# Fitting an antibody around a tyrosine on pyridoxamine 5'-phosphate oxidase

A tyrosine sits at the end of a short helix in pyridoxamine 5'-phosphate oxidase from Sporocytophaga, offering a binder both an aromatic ring and a hydrogen-bonding hydroxyl. Here an antibody Fv meets that site, and a script makes substitutions, always in the best design so far. No binding experiment backs what follows: structures and outcomes alike are computed predictions.

Target sequence: MVTCKKYTELHDMIKDIKIAMLTTVESNGCLRSVPMTTMQTECEGLVWFFTNFDSQKVEDIRINSCINVTYSDIQKNVFVSVTGKAEVVKDPLKMQELWKPVLTAYFPGGLEDPDLGLLKVSIDEAEYWDSRTGKMIQVWEMSKDAVKS

Starting antibody: VH: DVQLQESGPSLVKPSQTLSLTCSVTGDFDEEDAWSWIRKFPGNRLEYMGYVALFGKAYYNPSLKSRISITRDTSKNQYYLDLNSVTTEDTATYYCANYEFDYWGQGTLVTVSA VL: DIVLTQSPATLSVTPGNSVSLSCRASQSVDFVFHWYQQKSHESPRLLIKYISKLQSGIPSRFSGSGSGTDFTLSINSVETEDFGMYFCQQMHKYYATFGGGTKLEIK

Residues are numbered sequentially along each chain, not by an antibody convention.

The tyrosine is the target's Tyr106. Its helix also presents Pro101, Val102, Thr104 and Ala105, flanked by Lys100 and Pro108, while neighbouring strands contribute Ile19, Pro35 and Thr37. The heavy chain starts out covering most of this surface, with the light chain reaching Pro101 and Pro108.

## The light-chain margin

The first variant, light-chain Asp30Ser, is predicted to be harmless but no help. Neither side chain at this CDR-L1 position keeps steady contact with the target, which probably explains why losing the charge matters so little. The starting design stays.

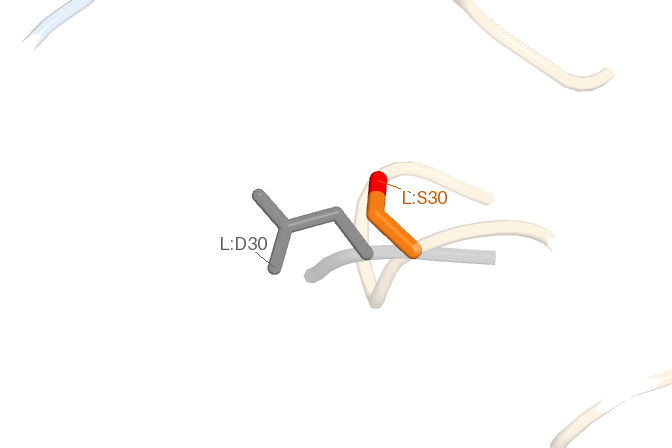
Light-chain Asp30Ser, old side chain gray and new orange, with no target residue (blue in these close-ups) near enough to be drawn. The close-ups each come from a single predicted structure, whose polar contacts are dashed; the text follows the consensus of the predictions, so the two can differ.

## CDR-H2 and CDR-H3 across the strands and helix

Heavy-chain Phe54Asp with Tyr98Arg scores below the starting design. Phe54, in CDR-H2, rests against the target's Ile19 and Pro35. Tyr98, in CDR-H3, lies over the target's Val102, Thr104 and Ala105, hydrogen-bonding to the latter pair. Charged side chains seem poor replacements on these largely nonpolar surfaces, though the model cannot place the variant reliably.

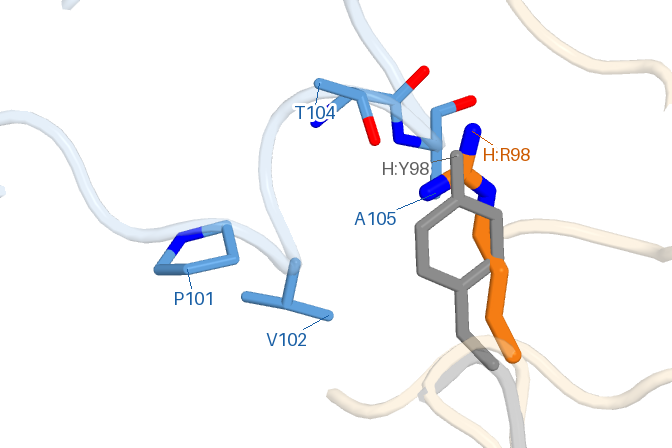
Heavy-chain Tyr98Arg, overlaid on the earlier pose, beside target Pro101, Val102, Thr104 and Ala105.

Combining heavy-chain Tyr50Met, Ala52Ile and Leu53Phe is predicted to be very damaging. In the original CDR-H2, Tyr50 touches the target's Ala105 and hydrogen-bonds to its backbone, Ala52 sits against target Tyr106, and Leu53 contacts both that ring and Ile19. No dependable pose emerges. The replacements are all hydrophobic, so the trouble may be crowding or the missing hydroxyl.

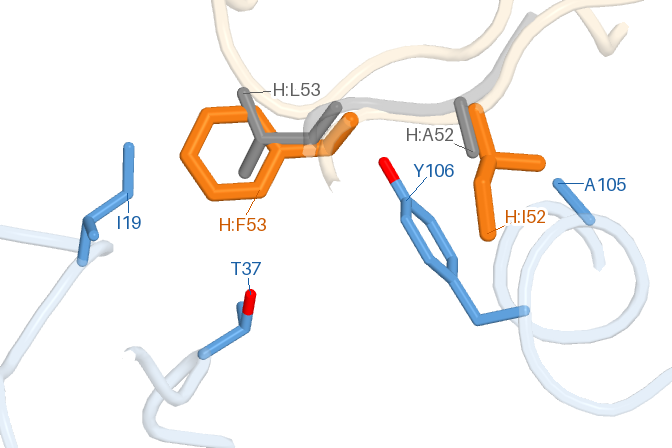
Heavy-chain Leu53Phe and Ala52Ile, overlaid on the earlier pose, near target Ile19, Thr37, Ala105 and Tyr106.

With heavy-chain Tyr50Asp, Leu53Lys and Tyr98Trp, the antibody is far less likely to bind, by the model. Its placement becomes uncertain, leaving only inferences. Aspartate is probably too short to reach the backbone of target Ala105, lysine brings charge beside target Ile19, and tryptophan needs more room against the helix.

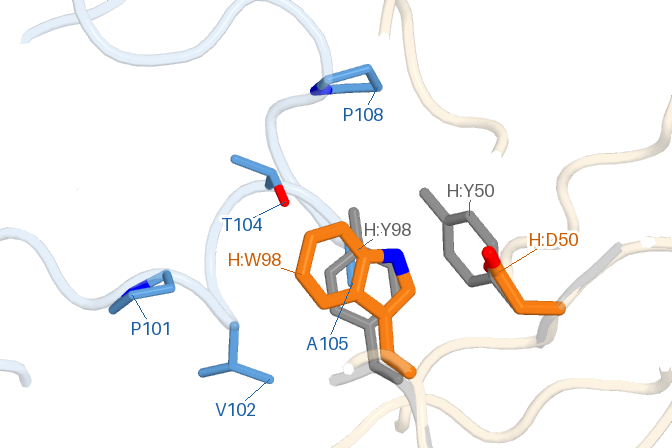
Heavy-chain Tyr98Trp and Tyr50Asp, overlaid on the earlier pose, with target Val102, Thr104, Ala105 and Pro108.

Heavy-chain Leu53Glu plus Phe54Glu scores far below the starting design. The original pair covers the target's Ile19, Pro35 and Tyr106, whereas the variant finds no convincing fit. Burying adjacent carboxylates there would mean stripping away their water with little compensation, a plausible cause. The starting design remains the best so far.

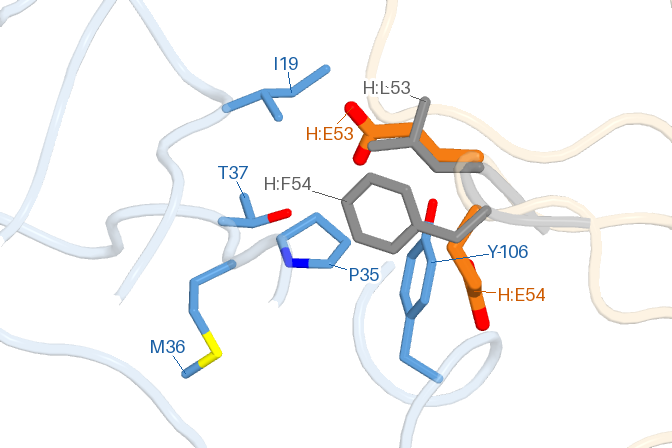
Heavy-chain Phe54Glu and Leu53Glu, overlaid on the earlier pose, facing target Ile19, Pro35, Thr37 and Tyr106.

## The helix face

Pairing heavy-chain Tyr98Phe with light-chain Gln55Glu is predicted to be helpful. Phenylalanine keeps the packing on the target's Val102, Thr104 and Ala105 while giving up the hydrogen bonds, suggesting that the ring is the useful part. Heavy-chain Asp32 now meets Val102, and light-chain Tyr50 loses its hold on target Pro101.

Light-chain position 55, in CDR-L2, has no steady target contact either way, but the credit cannot be divided between the substitutions. Both carry forward.

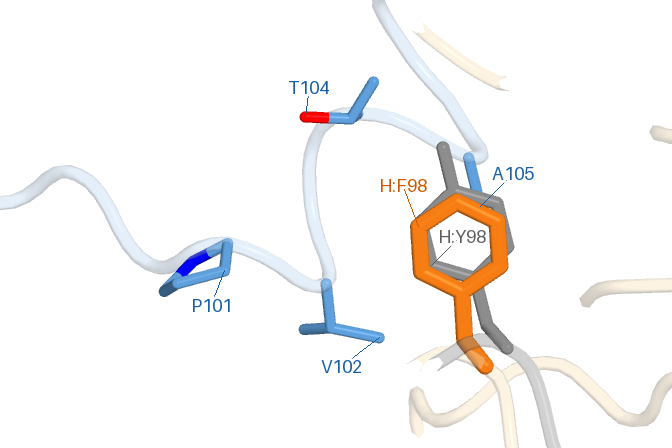
Heavy-chain Tyr98Phe against target Pro101, Val102, Thr104 and Ala105.

Light-chain Met91Arg, on its own, scores above the best design so far and is kept. The methionine in CDR-L3 has no lasting contact with the target, while arginine just grazes Thr104. Its long, polar side chain may suit the edge of the helix, but so faint a contact does not really explain the gain.

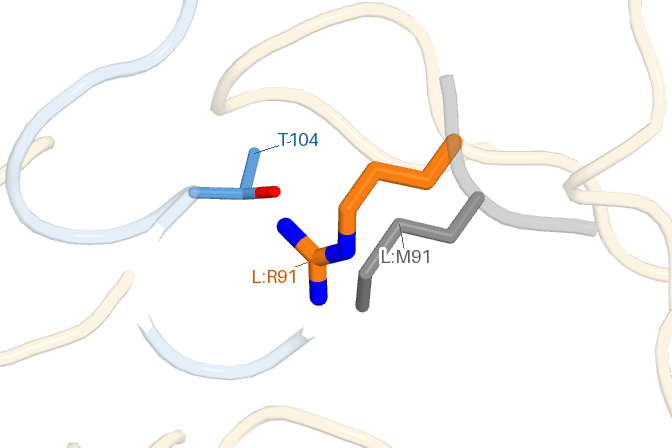
Light-chain Met91Arg beside target Thr104.

## The loops around Lys100, Tyr106 and Pro108

The variant carrying heavy-chain Glu31Asp and Leu53Pro is predicted to be very harmful and is set aside. Glu31, in CDR-H1, forms a salt bridge with the target's Lys100, and both original residues hydrogen-bond to target Tyr106 through their backbones. The new pose is unreliable. Aspartate keeps the charge but shortens the reach, while proline restricts the backbone and removes its amide hydrogen, so either could upset this arrangement.

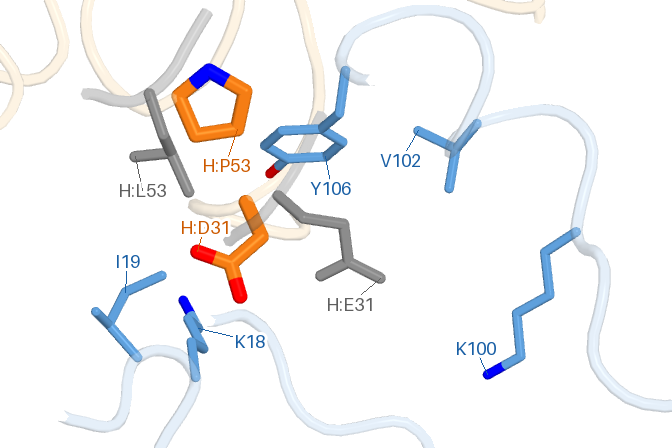
Heavy-chain Glu31Asp and Leu53Pro with target Lys18, Ile19, Lys100, Val102 and Tyr106.

Heavy-chain Asp32Glu, together with light-chain Asp30Ser and Tyr94Gln, makes the antibody more likely to bind, by the model. Where heavy-chain Asp32 leans on the target's Val102, glutamate only brushes Val102 and Tyr106. Nearby, heavy-chain Asp29 gains a salt bridge to target Lys100, which may contribute.

Light-chain Gln94 rests on target Pro108 as the tyrosine does, so that contact needs no aromatic ring. Light-chain Ser30 still makes no steady contact. No single substitution can claim the improvement, and all three enter the best design so far.

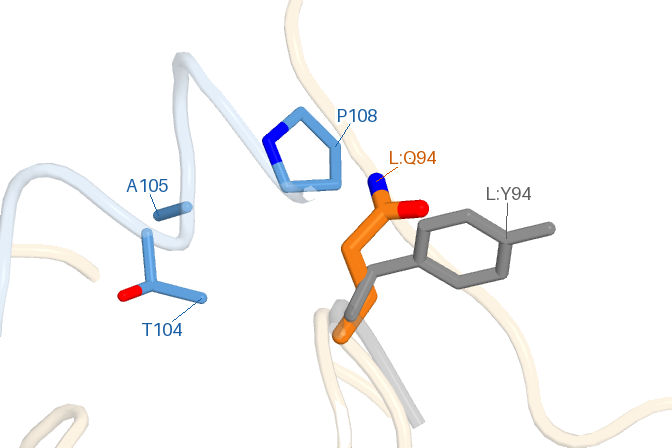
Light-chain Tyr94Gln near target Thr104, Ala105 and Pro108.

## Around Val102 and Ala105

Heavy-chain Ala33Asp and Tyr50Phe, joined by light-chain Tyr50Phe, score far below that design, and the model cannot settle on a pose. Heavy-chain Ala33 lightly touches the target's Val102 and Ala105, an awkward setting for a charge. Phenylalanine at heavy-chain 50 cannot make the hydrogen bond to the Ala105 backbone. Light-chain Tyr50 only skims target Pro101, making it a less obvious suspect, though it is not cleared.

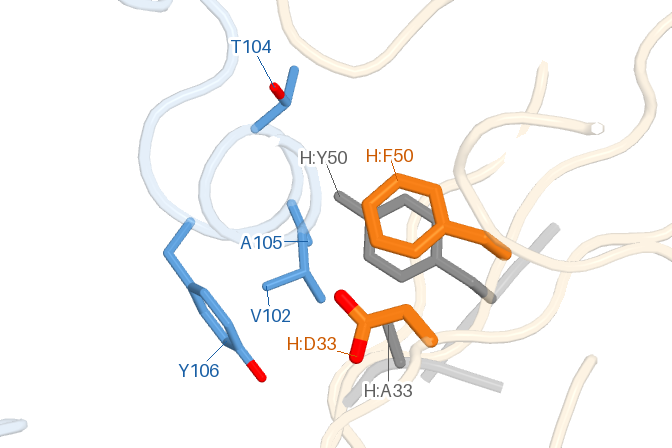
Heavy-chain Tyr50Phe and Ala33Asp next to target Val102, Thr104, Ala105 and Tyr106.

Heavy-chain Glu32Gln is predicted to be tolerated, with no real change in standing. Glutamine makes the same glancing contact with the target's Val102 and Tyr106, while heavy-chain Glu99 shifts from target Pro101 to Val102. The charge at position 32 therefore appears dispensable. With nothing gained, glutamate stays.

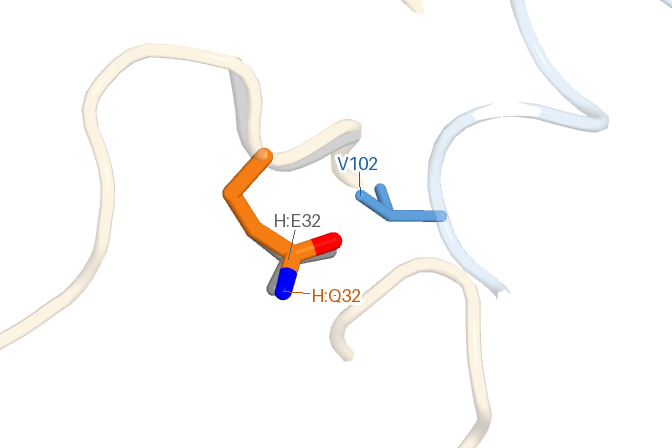
Heavy-chain Glu32Gln beside target Val102.

## CDR-H2 and the Ile19 patch

By the model, a variant with heavy-chain Tyr50Lys and Phe54Leu and light-chain Tyr50Phe is much less likely to bind. No trustworthy pose results. Lysine replaces the ring beside the target's Ala105 with a flexible, charged chain, and leucine may cover target Ile19 and Pro35 less fully than phenylalanine. The light-chain change again alters a residue with only slight contact to target Pro101, and its share is unknown.

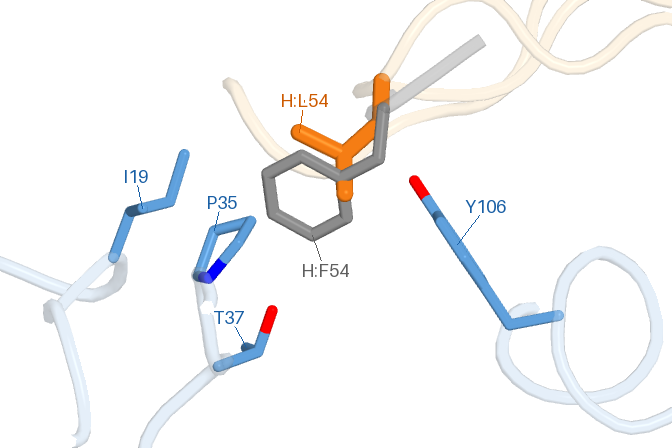
Heavy-chain Phe54Leu, overlaid on the earlier pose, by target Ile19, Pro35, Thr37 and Tyr106.

Heavy-chain Leu53Lys alongside light-chain Gln94Gly is predicted to be severely damaging. Lysine would put a charge where leucine meets the target's Ile19 and Tyr106, and glycine leaves no side chain to rest on target Pro108. Both are reasonable explanations, and the uncertain structure cannot distinguish them.

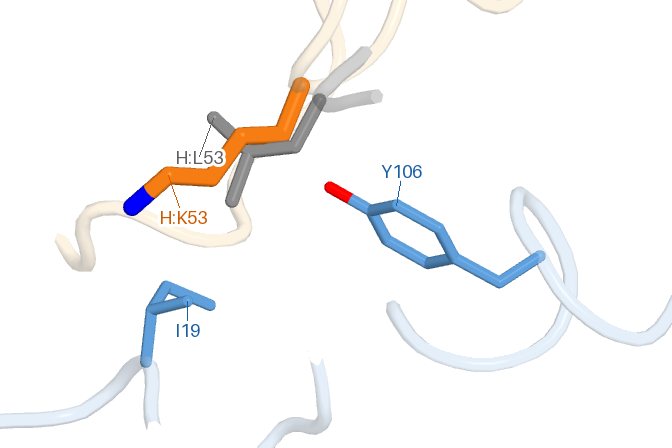
Heavy-chain Leu53Lys near target Ile19 and Tyr106.

Heavy-chain Leu53Val with Phe54His scores far below the best design so far. The original contacts with the target's Ile19, Pro35 and Tyr106 give way to a poorly defined complex. Valine is shorter and branches closer to the backbone, and histidine is smaller and more polar than phenylalanine, so this patch may demand a close fit as well as nonpolar character.

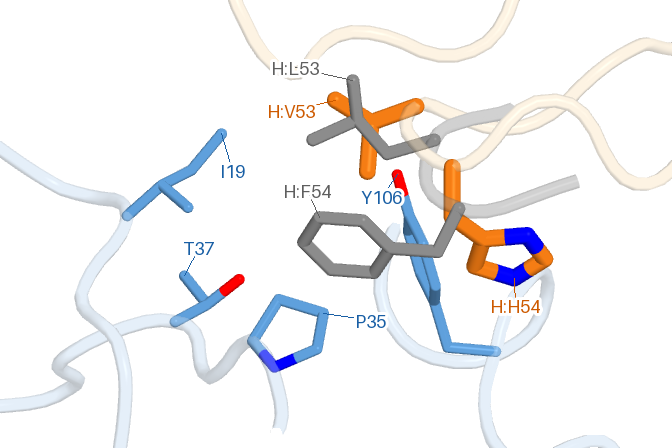
Heavy-chain Phe54His and Leu53Val, overlaid on the earlier pose, facing target Ile19, Pro35, Thr37 and Tyr106.

## The whole interface

The best design overall carries heavy-chain Asp32Glu and Tyr98Phe with light-chain Asp30Ser, Gln55Glu, Met91Arg and Tyr94Gln. It scores far above the start, and its interface is predicted with confidence.

Final antibody: VH: DVQLQESGPSLVKPSQTLSLTCSVTGDFDEEEAWSWIRKFPGNRLEYMGYVALFGKAYYNPSLKSRISITRDTSKNQYYLDLNSVTTEDTATYYCANFEFDYWGQGTLVTVSA VL: DIVLTQSPATLSVTPGNSVSLSCRASQSVSFVFHWYQQKSHESPRLLIKYISKLESGIPSRFSGSGSGTDFTLSINSVETEDFGMYFCQQRHKQYATFGGGTKLEIK

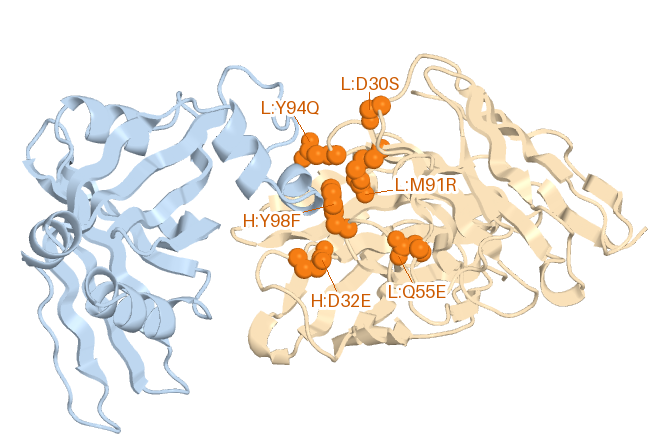
The final complex, with the target pale blue, the antibody pale orange and side chains that differ from the start as orange spheres.

The predictions favor keeping heavy-chain CDR-H2 intact: Tyr50 bonding to the backbone of target Ala105, small Ala52 against target Tyr106, and hydrophobic Leu53 and Phe54 over target Ile19, with Phe54 also covering Pro35. Heavy-chain Lys56 adds further packing on Tyr106 in the final model.

On the target's helix, they favor a ring at heavy-chain 98, where phenylalanine suffices, with heavy-chain Glu99 against Pro101. Acidic heavy-chain Asp29 and Glu31 pair with target Lys100, and heavy-chain Glu30 reaches target Lys18. In the light chain, arginine is preferred to methionine at 91, and Lys93 and Gln94 cover target Pro108. Heavy-chain 32 accepts glutamate or glutamine, and light-chain 30 aspartate or serine.

The changes to avoid are charges on the nonpolar contacts and reshaping of heavy-chain 50, 52, 53 or 54. Every variant altering those positions is predicted to do worse, even with conservative replacements. Each carries several substitutions, however, so the warning is firmer for the loop as a whole than for any one residue.